# Reviewing a minibinder against a Chitinophagaceae DUF2147 protein

A methionine on a lysine-flanked loop is the landmark of this site on the DUF2147 domain-containing protein from Chitinophagaceae. With its isoleucine neighbours, it forms a hydrophobic patch beside strands that mix nonpolar and charged side chains. The starting minibinder has 63 residues, arranged as two helices joined by a long loop.

Target sequence: MHHMKILSLVLALLFTNLLHAQVSPNQIVGKWMKMPKEDLIIEVYSNGAGYSGKIEWSKDSTKQKGYVIIENLQFDDESDTWENGKIRDPKSGSQYKAAAKLKSDGTLEVLGYKGIKMIGSKRSFRRVK

Starting binder: DEELRRLAEELLAISDLWDPLDPNAEVPAVEGGSFGAAPPPEFEEVFRLYEELLEEQRRAAAQ

Predicted starting complex, target first:
Amino acid sequence: MHHMKILSLVLALLFTNLLHAQVSPNQIVGKWMKMPKEDLIIEVYSNGAGYSGKIEWSKDSTKQKGYVIIENLQFDDESDTWENGKIRDPKSGSQYKAAAKLKSDGTLEVLGYKGIKMIGSKRSFRRVK
Amino acid sequence: DEELRRLAEELLAISDLWDPLDPNAEVPAVEGGSFGAAPPPEFEEVFRLYEELLEEQRRAAAQ
Repeated sequence: MHHMKILSLVLALLFTNLLHAQVSPNQIVGKWMKMPKEDLIIEVYSNGAGYSGKIEWSKDSTKQKGYVIIENLQFDDESDTWENGKIRDPKSGSQYKAAAKLKSDGTLEVLGYKGIKMIGSKRSFRRVK
Repeated sequence: DEELRRLAEELLAISDLWDPLDPNAEVPAVEGGSFGAAPPPEFEEVFRLYEELLEEQRRAAAQ
């Protein structure tokens, strides 16, 4: 009856959401807008052995287009994250360790930290078409 | 105590990388810890001190 069709639709929607959680290493490639301020676009690209990010655009004049702000993230298939990268602040020159995770809703979280990851600062990015 | 302050100041530096201090903008929430996880309880004081220091800097910059 109608309840079985409704249940099938609910199960299909749940199954579709689970399939969207798949992660492959090259999914990080592309242009990413920092949220919620939308004041920074980073282009992530593969350099063969890993992934790096350069500034595509920013409202902050100290963040000039072409600067490589994230270097050499390595995909870890055990955690489905990109690890062991480096962030360099173009203003201060300070360096931090970097990691990234692609969430099932399509947002990219980028974590900057010094020392241990539990004491770090993370920002969310949405993909730019 | 001094170690906690040092860790909080490191968080301030990373926050400034992402969101330079702007007295006219809302202070963004710092998402500490690992991806999707809240910080462990033993680090709560570090993040509380960080938030206090950040608010102090924002208030001073707004004058």

All structures and binding outcomes here are computed, and none is measured. Each mutant is made from, and compared with, the incumbent, meaning the best design so far.

## Mutant 1

L7E, S34P and E51R together are expected to help, and all are kept. Binder Pro34 settles against target Met118, which serine only grazed, and the backbones of binder Gly32, Pro34 and Ala37 gain hydrogen bonds to target Lys122. Proline may steady the loop, though its effect is not isolated. Binder position 7 loses most of its contact with target Ile119, and position 51 stays off the interface.

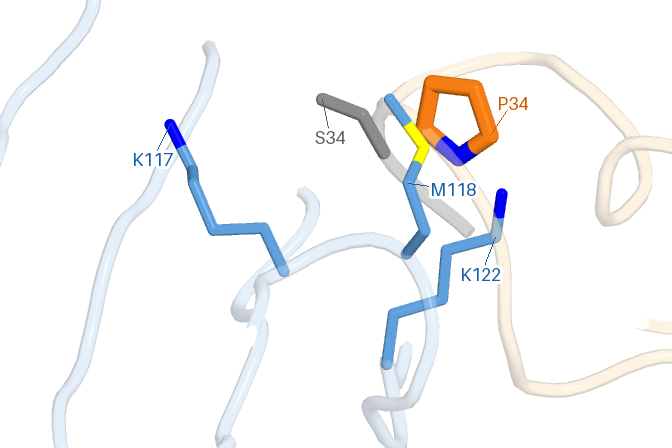
S34P beside target Lys117, Met118 and Lys122, with the old side chain gray, the new one orange and target residues blue. The close-ups each come from a single predicted structure, whose polar contacts are dashed; only those that persist from model to model count as bonds in the text.

## Mutant 2

With L17F and V30S, computed binding goes up, giving a new incumbent. Binder Phe17 keeps the contact with target Asp89 and trades Tyr96 for packing against Lys63, Ile69 and Ile87. Binder Ser30 brushes target Lys122, while binder Trp18 gains packing and a hydrogen bond at target Ser121. The larger ring may fill this surface better, but the replacements share the credit.

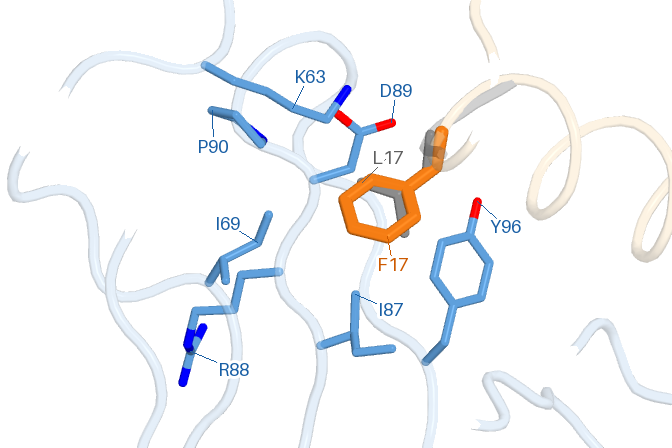
L17F among target Lys63, Ile69, Ile87, Asp89 and Tyr96.

## Mutant 3

F43V comes out behind in the prediction and is dropped. On the binder's second helix, Phe43 covers target Ile116, Met118 and Ile119, whereas the shorter valine misses Ile116. Binder Glu31 and Gly32 also lose their hydrogen bonds to target Lys122. In this pose, the ring's reach probably helps seat the target loop.

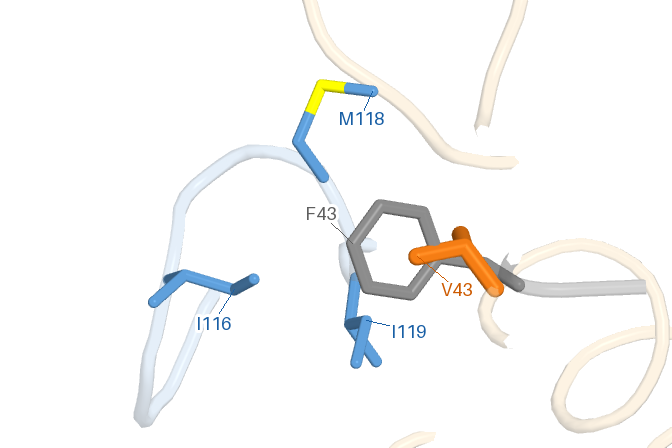
F43V next to target Ile116, Met118 and Ile119.

## Mutant 4

The modelled interaction gets weaker with E10D, I14L and F43M, so the incumbent stays. Binder Asp10 still meets target Lys114, but binder Leu14 loses target Tyr113, and binder Met43 holds target Ile119 without Ile116 or Met118. The replacements at 14 and 43 remain hydrophobic, which suggests that shape matters too.

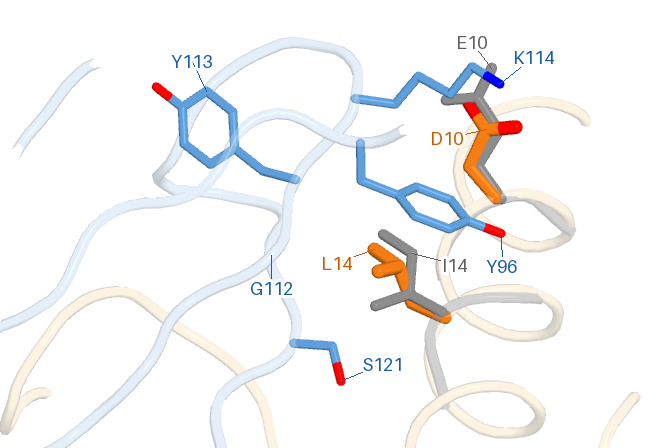
I14L and E10D with target Tyr96, Gly112, Tyr113, Lys114 and Ser121.

## Mutant 5

D19S, P20L and F35Y are predicted to diminish binding sharply and are discarded. No reliable pose emerges, leaving only the old contacts as a guide. In the binder loop, Asp19 forms salt bridges with target Lys34, Lys37 and Arg123, which serine cannot reproduce. Tyrosine at 35 would also bring a hydroxyl toward a patch containing target Ala99 and Leu111. Either could be costly.

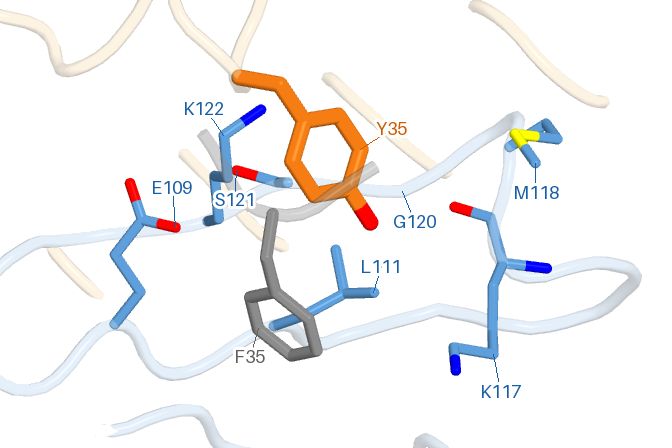
F35Y laid onto the earlier pose, near target Glu109, Leu111, Met118 and Lys122.

## Mutant 6

S15V, F17L and P28S come out ahead in the prediction and are carried forward. The pose shifts, and binder Ser28 makes a backbone-to-backbone hydrogen bond with target Gly120, plausibly helped by removing proline, which lacks an amide hydrogen. Binder Glu7 gains a salt bridge to target Lys117. In exchange, binder position 15 gives up its hydrogen bond to target Arg123, and the restored Leu17 keeps only target Ile87 and Asp89.

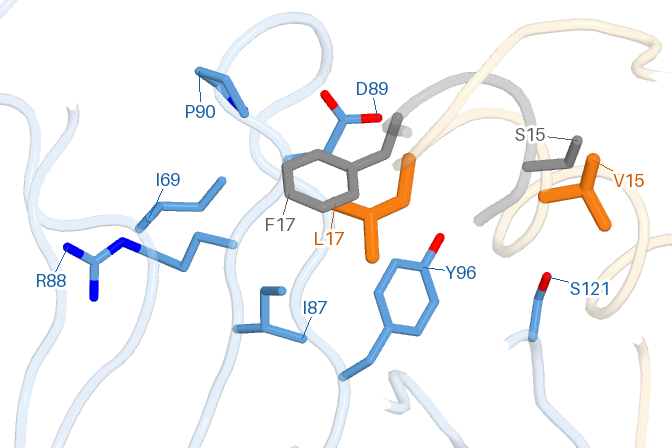
F17L and S15V with target Ile69, Ile87, Asp89, Tyr96 and Ser121.

## Mutant 7

F35S sends computed binding steeply down and is rejected. From the binder loop, Phe35 lies against target Thr81, Ala99, Ala100, Lys101 and Leu111, while serine finds no lasting contact. Binder Glu7 also loses its hold on target Lys117 and Ile119. This lone replacement points to the phenyl ring as an anchor that a small polar group cannot replace.

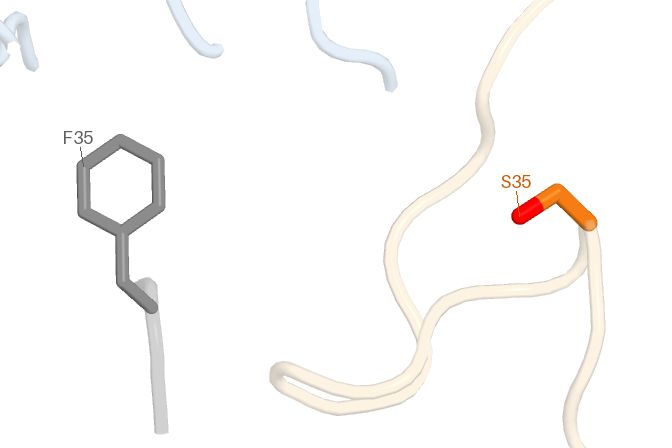
F35S with the old binder laid onto the new pose and no target residue near enough to draw.

## Mutant 8

P34V is expected to hurt, and proline stays. Valine retains target Ala99 and Tyr113, loses Glu83 and adds Leu111 and Met118, so the contacts alone do not explain the result. Proline's restriction of the binder backbone may be what counts.

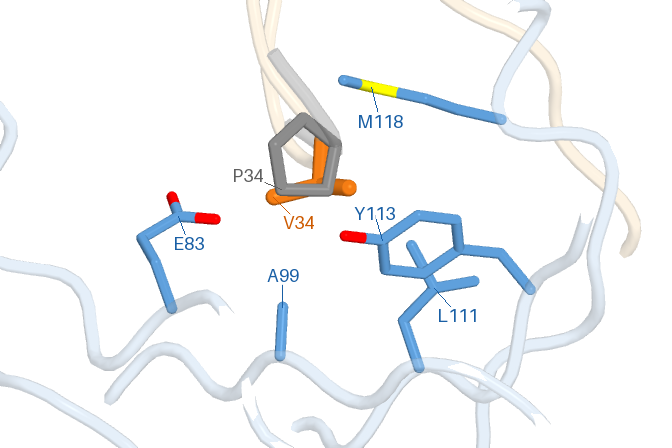
P34V among target Glu83, Ala99, Leu111, Tyr113 and Met118.

## Mutant 9

Combining L11I, I14G and D16Y makes the modelled interaction much weaker, and none is kept. The mutant cannot be placed with confidence. On the incumbent's first helix, Leu11 meets target Ile119 and Gly120, Ile14 lies against target Tyr96 and Tyr113, and Asp16 pairs with target Lys91. Glycine removes a packing side chain and may loosen the helix, while tyrosine removes a charge.

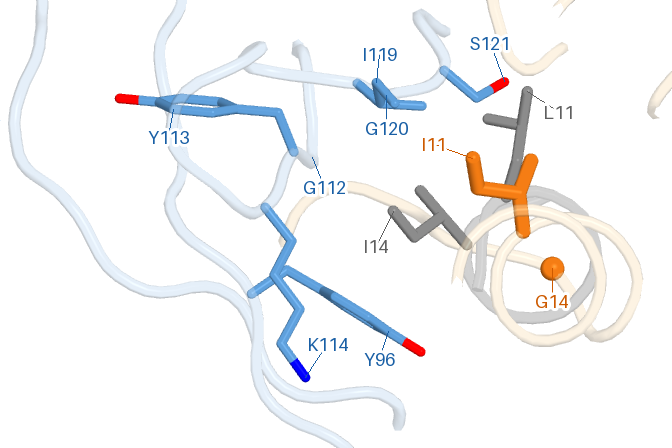
I14G and L11I laid onto the earlier pose, by target Tyr96, Tyr113, Ile119 and Gly120.

## Mutant 10

A13T, L17Q and A29L fall far behind in the prediction and are set aside, with no dependable pose. In the incumbent, Ala13 skims target Tyr96, Leu17 rests on target Ile87 and Asp89, and Ala29 contacts target Ile119. Added polarity at 17 or crowding at either alanine site could be responsible.

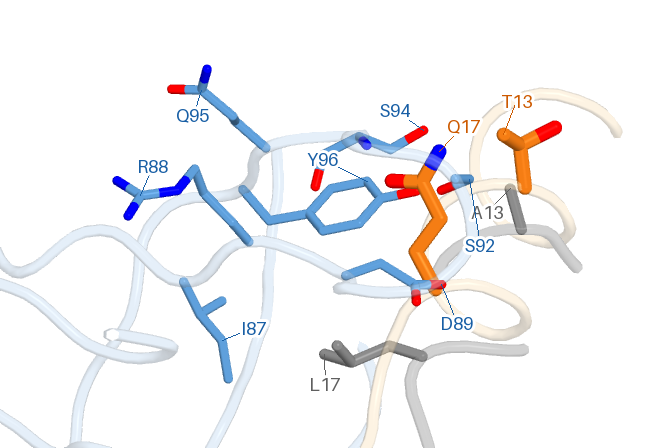
L17Q and A13T laid onto the earlier pose, near target Ile87, Asp89 and Tyr96.

## Mutant 11

F43V, made on the current incumbent, is predicted to boost binding and is adopted. The same replacement came out behind in mutant 3, when binder Phe43 covered the target loop's hydrophobic residues. Since the pose shift it contacts target Lys117 instead, as does valine. The ring may have become dispensable, although the contacts do not show why valine is favored.

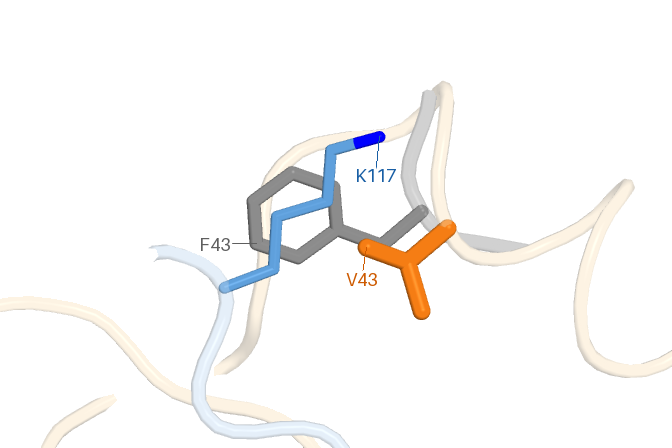
F43V beside target Lys117.

## Mutant 12

Computed binding drops heavily with E10R, V27A and F35P, leaving the incumbent in place. There is no trustworthy pose to inspect. Arginine would turn binder Glu10's salt bridge with target Lys114 into a meeting of like charges, and proline removes the binder's Phe35 ring, whose loss was costly in mutant 7. Binder Val27 has only marginal contact to lose.

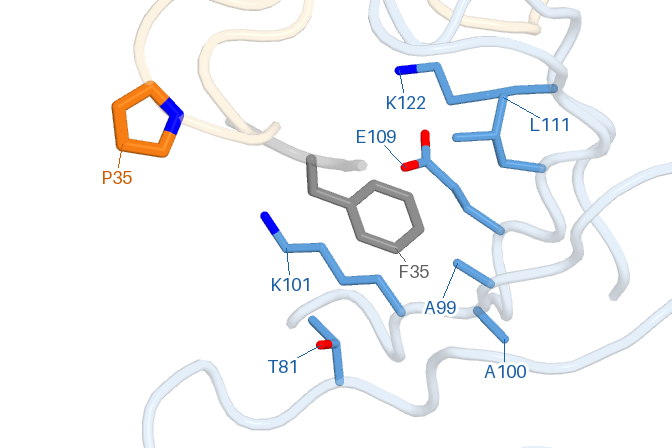
F35P laid onto the earlier pose, among target Thr81, Ala99, Lys101 and Leu111.

## Mutant 13

E26I is expected to hurt badly and is not retained. Although close to the like charge of target Glu109, binder Glu26 hydrogen-bonds through its backbone to target Ser121 and Lys122 and lies along that lysine. Isoleucine merely grazes target Gly120. Backbone pairing passes from binder residues 26 and 28 to Ala25 and Val27, suggesting that the loop slips out of register.

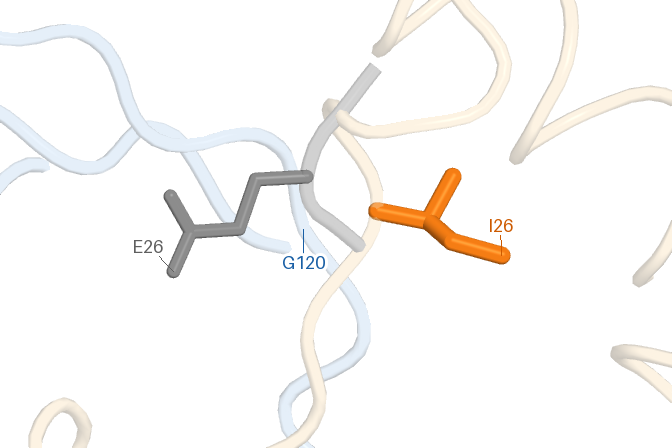
E26I near target Gly120, with the old binder laid onto the new pose.

## Mutant 14

With E7V, A13Q and E26D, the modelled interaction gets far weaker, so the incumbent stands. Binder Val7 keeps target Ile119 but forfeits the salt bridge to Lys117, and binder Gln13 remains peripheral. Binder Asp26 preserves backbone pairing with target Lys122 and even adds a salt bridge. That gain apparently cannot offset the losses, which include binder Trp18's contacts with target Ser121.

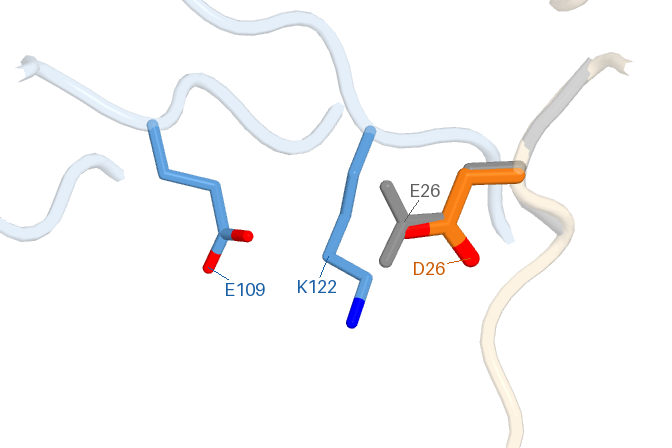
E26D with target Glu109 and Lys122.

## Mutant 15

L4A, S28I and S30P are predicted to diminish binding greatly and are dropped. Binder position 4 has little contact to lose, and Ile28 keeps its backbone bond to target Gly120 while adding packing against target Leu111 and Lys122. Binder Pro30 touches target Met118 but loses serine's backbone bond to target Lys117. Interrupted backbone pairing is a plausible cause, though not an isolated one.

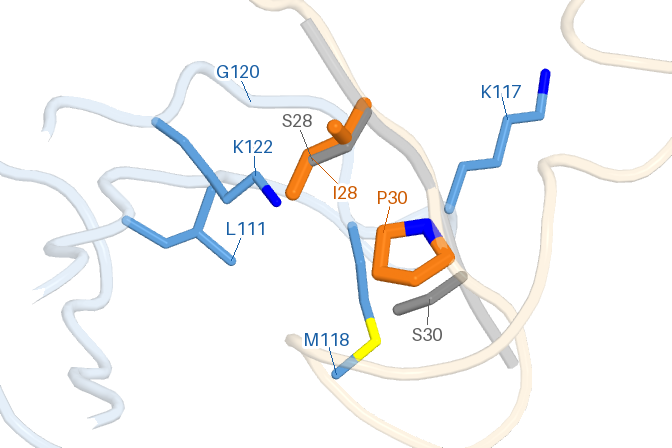
S28I and S30P with target Leu111, Lys117, Met118, Gly120 and Lys122.

## Mutant 16

W18Q comes out far behind in the prediction, so tryptophan stays. On the binder's first helix, Trp18 contacts target Ile87, Val110, Ser121, Arg123 and Phe125, and hydrogen-bonds to the Ser121 backbone. The mutant yields no convincing pose. Glutamine can also donate a hydrogen bond, so the broad indole surface is probably what it fails to supply.

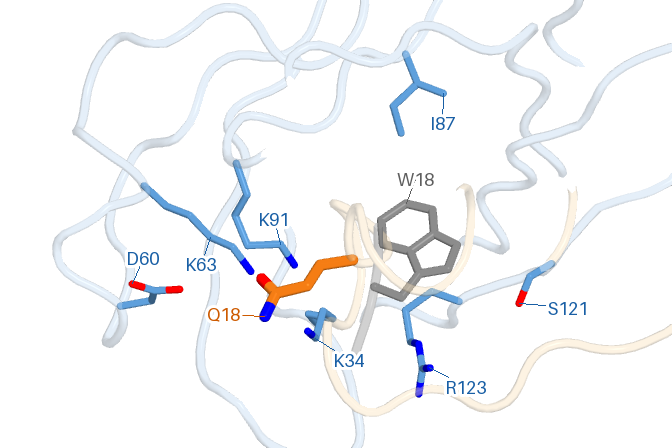
W18Q laid onto the earlier pose, near target Lys34, Ile87, Ser121 and Arg123.

## Mutant 17

After P34W and V46W, computed binding falls a long way, and neither is kept. In the incumbent, Pro34 fits against target Glu83, Ala99, Tyr113 and Met118, while Val46, on the second helix, meets target Ile119. Tryptophan may be too bulky at either position, but the mutant's placement is too uncertain to tell.

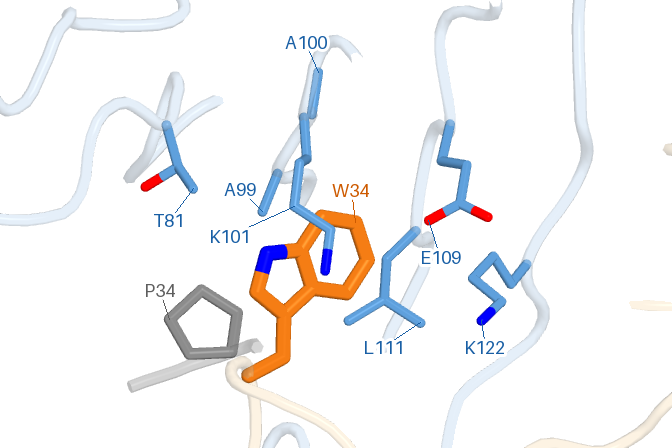
P34W with target Thr81, Ala99, Lys101, Leu111 and Lys122.

## Mutant 18

D16E, L17N and V46M are expected to hurt severely and are discarded, again without a reliable pose. Binder Asp16 hardly reaches target Asp89, whereas binder Leu17 and Val46 rest on target Ile87 and Ile119, respectively. As in mutant 10, a polar amide at 17 may suit this surface poorly, though neither mutant tests it alone.

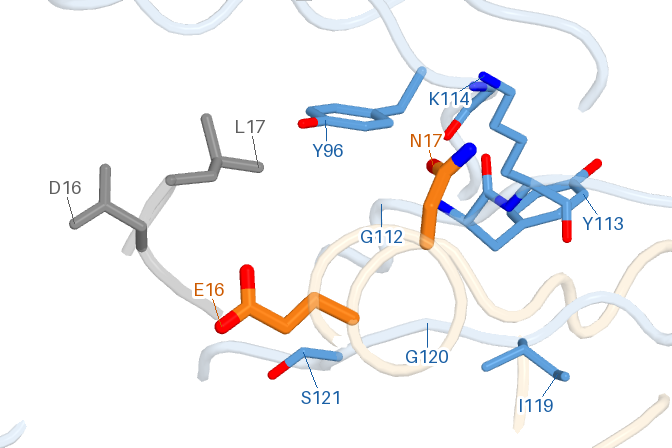
L17N and D16E laid onto the earlier pose, with target Tyr96, Tyr113, Lys114 and Ser121.

## The final design

The overall best is mutant 11, which has a confidently modelled interface and comes out far ahead of the start in the prediction. It carries L7E, S15V, P28S, V30S, S34P, F43V and E51R, with position 17 back at leucine.

Final sequence: DEELRREAEELLAIVDLWDPLDPNAEVSASEGGPFGAAPPPEVEEVFRLYRELLEEQRRAAAQ

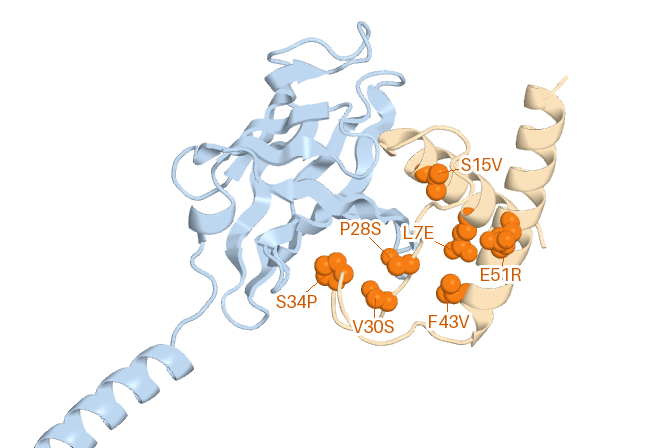
The whole final complex, with the target pale blue, the binder pale orange and side chains that differ from the start as orange spheres.

## What this target wants from a binder

The predictions favor aromatic anchors at binder Trp18, against target Ile87, Val110 and Phe125, and at binder Phe35, against target Ala99 and Leu111. Single replacements support both, as they do binder Pro34 and Glu26. Combined mutants suggest, less firmly, hydrophobic side chains at binder positions 11, 14, 17 and 46, with leucine or phenylalanine accommodated at 17.

The favored binder loop pairs its backbone at Glu26, Ser28 and Ser30 with target Lys122, Gly120 and Lys117, respectively. Acidic side chains complement the site's positive charges: binder Glu7 meets target Lys117, Glu10 meets target Lys114, and Asp19 meets target Lys34, Lys37 and Arg123.

The predictions argue against small or polar substitutes for the anchors and against isoleucine at 26. More tentatively, they disfavor proline at 30, glycine at 14, amides at 17, paired tryptophans at 34 and 46, and removal of those salt-bridging acids. Binder position 43 depends on context: phenylalanine is favored when it covers target Ile116, Met118 and Ile119, and valine when it faces target Lys117.